Interviewer: What surface of the target does this binder cover?

Designer: The nanobody lies across strands of integrase regulator R from Pseudomonas, and over a neighbouring loop that runs into a helix. Every structure and binding outcome here is computed, not measured.

Interviewer: Here are the sequences, each numbered sequentially along its chain.

Target: MAQLMGTQAAIMALPPLSLLGIRLVLQNTGAGTTFLRWRTQDFSRMGALVWERLMRNPRLPPDLRTALFQLECNRIALNLQMSVLHSLQRQALDCSHKMANAEGVLRQSPSGTETSP

Starting nanobody: QVQLVESGGGLVQAGDSLRLSCAASGRTSDNYDMGWFRQALGKEREFVAVIFVAQGETYYTDSVKGRFTISRDNAKNTVYLQMNSLKPEDTAVYYCARLRGEDDVNLKAPRGYDYWGQGTQVTVSS

Predicted starting complex, target first:
């Protein structure tokens, strides 16, 4: 996942796309996940409106418009996949913690009795 | 919940150096993007620098380029601002802040950040 996301950022950083004054970057969140986000090269703005404003420019060459559209589609899809993966990882950890707690309860059982039939 | 605590402020002479620290604590990720802002008396809080951890990229406001360096401890959760060649114009309360992970935002505006420290005073005398 991280390599695929890095590839999108790298494509945006190559000419001629790099000349458009925007970048696609990886951002870490406080929730412990990483996602792709649009940013202006001068660090004045971040978010999807950065991309949208550029797409609304009538002087944007058609080949670049198509490439920017594909990058946005890839950004959306990869960010969704990261969100799903993070949710699965959290659920697996929660399951592990619940199992460990259950084992702890068993070990703390006041029963010194064998469960012999 | 995140708590950010700045330290390292003080009174110094023009031309001196000072290093500010921002320690993050709480239950959030160890690796998040951080910025520094400052607020001089009677002025609005202004952007100083930001660091993006995933790619190691940094950015500075023009008035501090070449004099200030934002960096991160490899042990994580601590971001530094090394301030060299300090000028009286650098006198301010310095705040660290965590960059928002969502929303369309201006990176150079306080609204782009969701958790703030209490600030540390830096005073540069001539």
């Amino acid at each position: 996942m991280a390599q695929l996301m890095g590839t999108q950022a790298a494509i945006m950083a190559l000419p001629p796309l790099s000349l458009l004054g925007i970048r696609l970057v990886l951002q870490n969140t406080g929730a412990g996940t990483t996602f792709l986000r649009w940013r202006t090269q001068d660090f004045s703005r971040m978010g999807a409106l950065v991309w949208e404003r550029l797409m609304r420019n009538p002087r944007l060459p058609p080949d670049l418009r198509t490439a920017l559209f594909q990058l946005e589609c890839n950004r959306i899809a990869l960010n969704l996949q990261m969100s799903v993966l993070h949710s699965l990882q959290r659920q697996a950890l929660d399951c592990s913690h619940k199992m460990a707690n259950a084992e702890g309860v068993l070990r703390q059982s006041p029963s010194g009795t064998e469960t012999s039939p | 919940q995140v708590q950010l605590v700045e330290s390292g402020g003080g009174l110094v002479q023009a031309g001196d150096s000072l290093r500010l620290s921002c320690a993050a604590s709480g239950r959030t990720s160890d690796n998040y993007d951080m910025g520094w802002f400052r607020q001089a008396l009677g002025k609005e809080r202004e952007f100083v620098a930001v660091i993006f951890v995933a790619q190691g990229e940094t950015y500075y406001t023009d008035s501090v380029k070449g004099r200030f360096t934002i960096s991160r401890d490899n042990a994580k959760n601590t971001v530094y601002l090394q301030m060299n060649s300090l000028k009286p114009e650098d006198t301010a309360v310095y705040y660290c802040a965590r960059l928002r992970g969502e929303d369309d935002v201006n990176l150079k505006a306080p609204r782009g950040y969701d958790y703030w420290g209490q600030g540390t005073q830096v005073t540069v005398s001539s």

How does the mutant with V105P, in the binder's CDR3, fare against this start?

Designer: It is predicted to fare worse. V105 makes a backbone-to-backbone hydrogen bond with target M46, whereas the mutant has no reliable pose. Proline lacks an amide hydrogen and restricts the backbone, which may spoil that pairing.

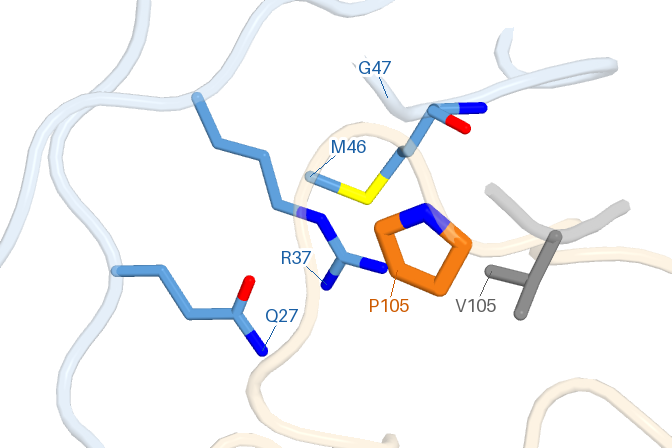
V105P laid onto the earlier design's pose near target Q27, R37, M46 and G47, with the old side chain gray, the new one orange and target residues blue. These views use one predicted model apiece and draw its polar contacts as dashes; a bond that most other predictions lack is treated as absent in the text.

Interviewer: N106D, next door: good idea or bad idea?

Designer: Good idea; predicted affinity rises, and we keep it. Both side chains rest against target R45. A negative charge may suit that arginine here, though no salt bridge appears, and binder V50 and K108 lose contacts with the target loop.

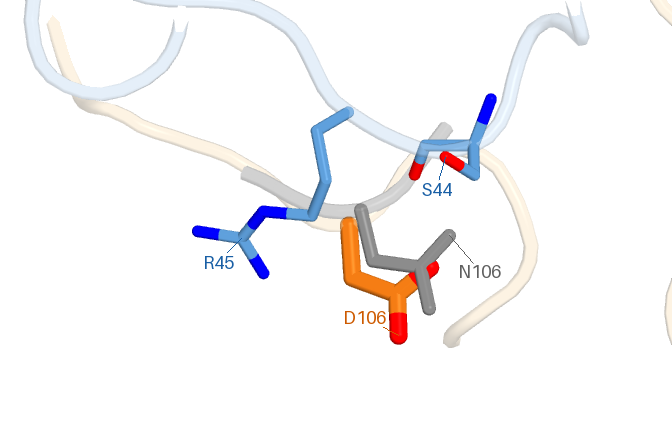
N106D beside target S44 and R45.

Interviewer: Does D30H, in CDR1, help or hurt?

Designer: It helps in the prediction, so it stays. The aspartate only grazes target G32, while histidine lies against it and hydrogen bonds to its backbone. Glycine leaves the backbone exposed, which probably suits a polar ring.

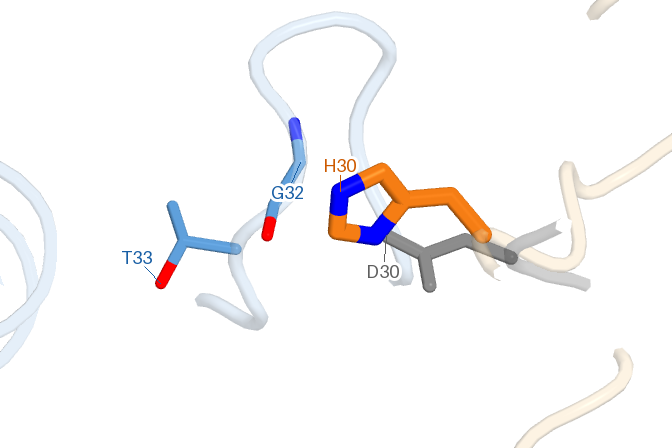
D30H near target G32 and T33.

Interviewer: Does V105L disrupt association with the target?

Designer: No, modelled association is about the same, so we retain valine. Leucine preserves the backbone bond to target M46 and adds packing against it. Binder Q55 and K108 also gain contacts, yet none of this yields a clear benefit.

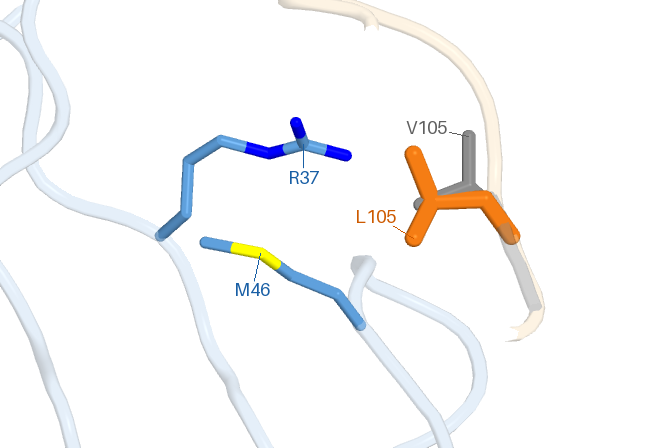
V105L near target R37 and M46.

Interviewer: Is D104Y, in CDR3, worth synthesizing for tighter binding?

Designer: No, it is predicted to bind far worse. D104 nestles against target G47 and L49 and hydrogen bonds to the backbone of A48 and L49, where the helix begins. With tyrosine, no dependable pose emerges. A small carboxylate suits the exposed amides at a helix's start, and a bulky ring probably cannot substitute.

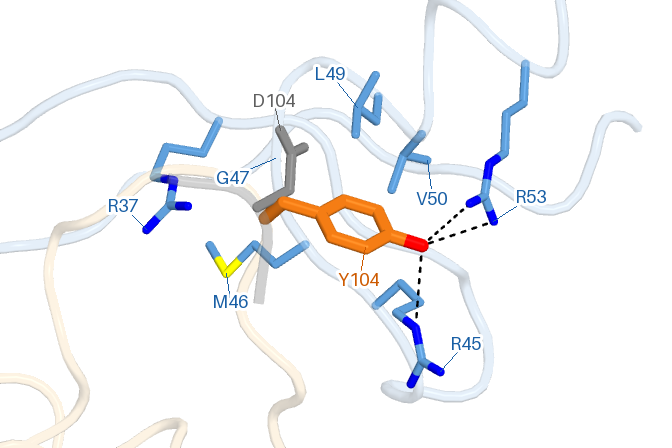
D104Y among target R37, R45, M46, G47, L49, V50 and R53.

Interviewer: How does V53Q, in CDR2, compare with the best design so far?

Designer: Its predicted binding is worse. Glutamine reaches target N28, which valine only brushes, but binder H30 loses its packing and hydrogen bond with target G32. The new contact may come at CDR1's expense.

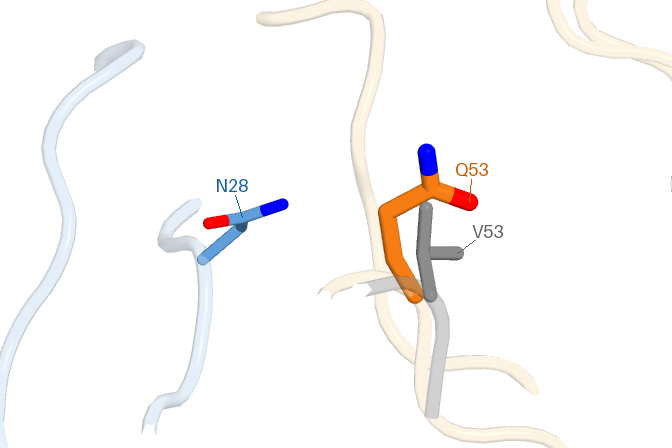
V53Q beside target N28.

Interviewer: E57D in CDR2 together with D106H in CDR3: good idea or bad?

Designer: Good idea; computed affinity rises, and both carry forward. The shorter D57 keeps the salt bridge with target R39 but stops touching F43. D106 by now just skims target S44, whereas histidine packs against R45 and hydrogen bonds to it. Elsewhere, binder F52 gains target V25, H30 loses its hydrogen bond, and CDR3's bonds to target R37 shift. Neither swap can take the credit alone.

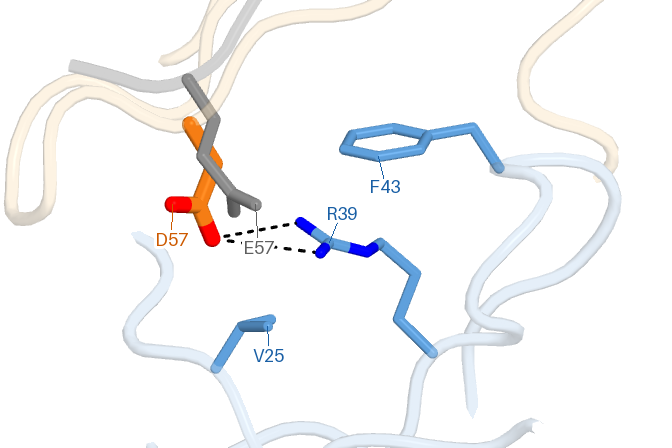
E57D near target V25, R39 and F43.

Interviewer: Do Y32E and D33F, together in CDR1, help or hurt?

Designer: They hurt predicted binding badly. Y32 covers target T29 and G30, while D33 touches Q27 and hydrogen bonds to the backbone of N28. The mutant cannot be placed with confidence. Losing the ring at one position or the polar group at the other could be responsible.

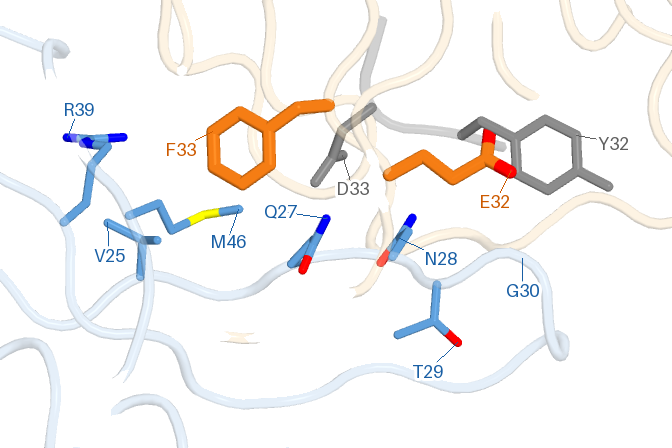
Y32E and D33F laid onto the earlier design's pose near target V25, Q27, N28, T29, G30, R39 and M46.

Interviewer: Does V105E disrupt association?

Designer: Yes, severely, according to the prediction. Valine now both packs against target M46 and pairs with its backbone, while glutamate gives no trustworthy pose. A charge is probably unwelcome against that greasy methionine.

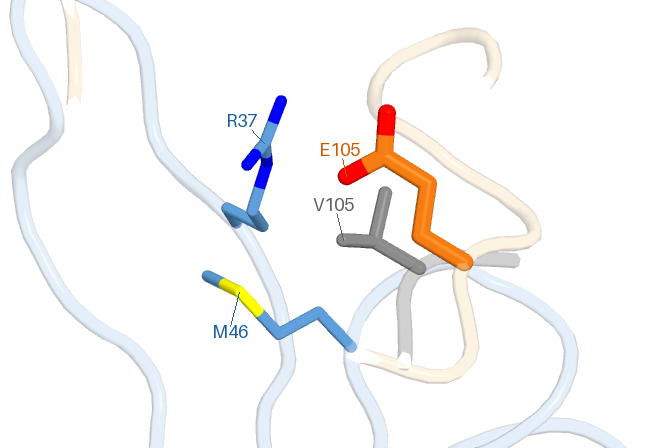
V105E near target R37 and M46.

Interviewer: Is V105L worth synthesizing in the present background?

Designer: Likely yes; it is predicted to bind better, and it joins the best design so far. Leucine keeps both kinds of contact with target M46. Binder D103 gains a salt bridge with target R37 and E102 a backbone bond to Q27, although Y32, D33 and V53 shed contacts. Since this swap was neutral earlier, its value seems to depend on its surroundings.

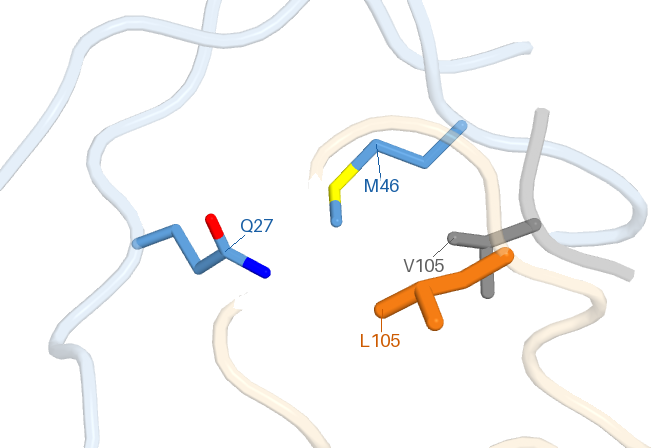
V105L near target Q27 and M46.

Interviewer: How does E102D, in CDR3, fare?

Designer: Worse, as modelled. E102 has a backbone hydrogen bond with target Q27, while aspartate makes only glancing contact with Q27 and R37. Binder V53 regains target N28, but that apparently doesn't compensate. The shorter side chain may change how CDR3 sits.

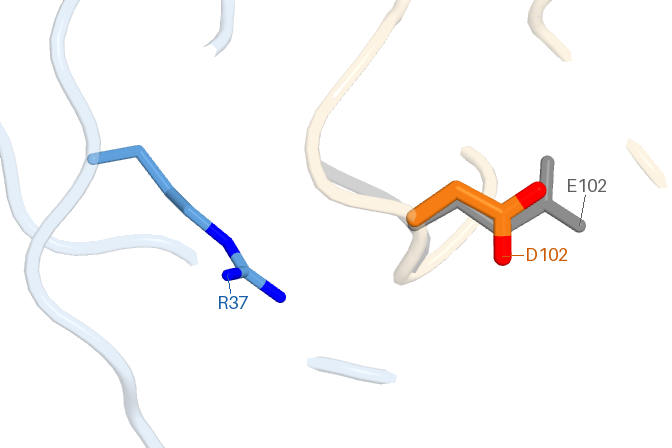
E102D beside target R37.

Interviewer: H106D: good idea or bad idea?

Designer: Bad idea; predicted binding drops sharply. Histidine lies against target R45, and restoring aspartate leaves the pose uncertain. Aspartate improved on asparagine earlier, so simple charge matching cannot explain this position. The intervening swaps may have changed what fits.

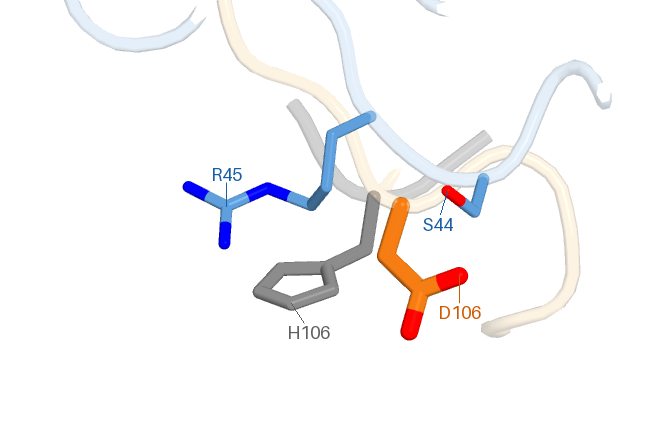
H106D laid onto the earlier design's pose beside target S44 and R45.

Interviewer: Does R100Y, in CDR3, help or hurt?

Designer: It hurts greatly in the prediction. R100 has a backbone hydrogen bond with target Q27, and the tyrosine mutant finds no convincing pose. That bond alone doesn't explain the preference, though arginine may support the loop's shape.

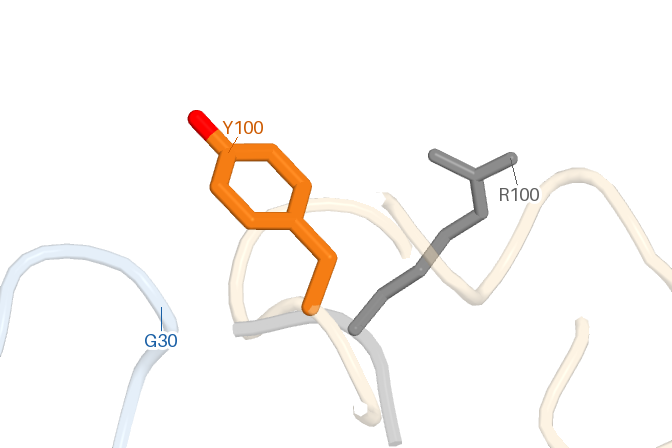
R100Y near target G30.

Interviewer: Does G101I, its neighbour, disrupt association?

Designer: Yes, modelled association is much weaker. Glycine's backbone hydrogen bonds to target R37, whereas isoleucine leans on T29 instead. Binder D104 and L107 gain contacts, but E102 loses its bond to target Q27, and V50 and F52 lose packing. A branched side chain probably forces a rearrangement where glycine fits closely.

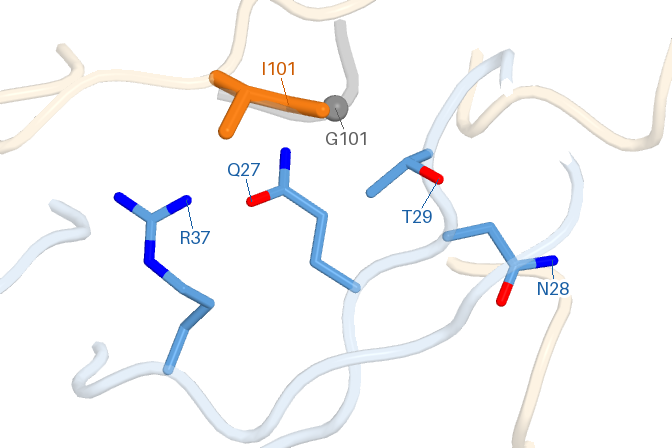
G101I near target Q27, N28, T29 and R37.

Interviewer: Is K108R, in CDR3, worth synthesizing?

Designer: Likely yes; predicted binding improves, and we keep it. Like lysine, arginine hydrogen bonds to the backbone of target D42 and packs against F43. It adds a salt bridge with D42 and contact with S44, plausibly because its broad charged tip can engage more of the loop. Binder D57 meanwhile trades its salt bridge with target R39 for packing against V25.

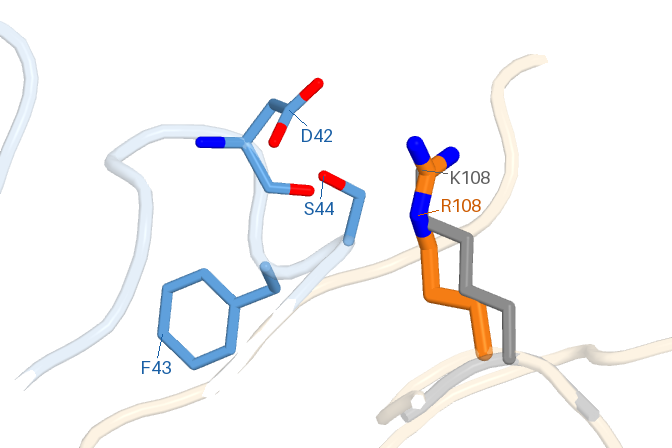
K108R beside target D42, F43 and S44.

Interviewer: Which design comes out best overall?

Designer: That last mutant, carrying D30H, E57D, V105L, N106H and K108R relative to the start. It is predicted to bind far better than the starting nanobody, with a confidently modelled interface.

Final sequence: QVQLVESGGGLVQAGDSLRLSCAASGRTSHNYDMGWFRQALGKEREFVAVIFVAQGDTYYTDSVKGRFTISRDNAKNTVYLQMNSLKPEDTAVYYCARLRGEDDLHLRAPRGYDYWGQGTQVTVSS

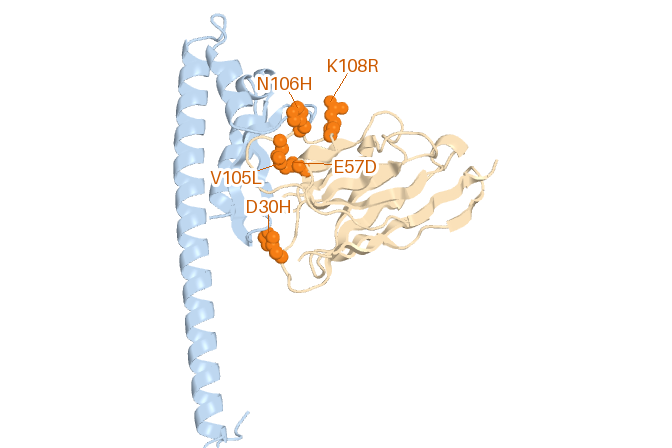
The whole final complex, with the target pale blue, the binder pale orange and side chains that differ from the start as orange spheres.

Interviewer: So what does this target want from a binder?

Designer: The predictions favor hydrophobic cover for target F43 and M46, supplied by binder V50, F52, Y59, L105 and L107. They favor a CDR3 whose R100, G101 and E102 make backbone hydrogen bonds with target Q27 and R37.

Around that core, they favor acidic D103 and D104, which end up paired with target R37 and R45, histidine at binder 106 against R45, and arginine at 108 facing target D42. In CDR1, they favor H30, with Y32 and D33 retained, along target Q27 to G32.

They disfavor proline or glutamate at binder 105, a bulky replacement at 101 or 104, tyrosine at 100, a shorter acid at 102 and glutamine at 53. Aspartate at 106 is disfavored once the later swaps are present, so each swap needs judging in the design that will carry it.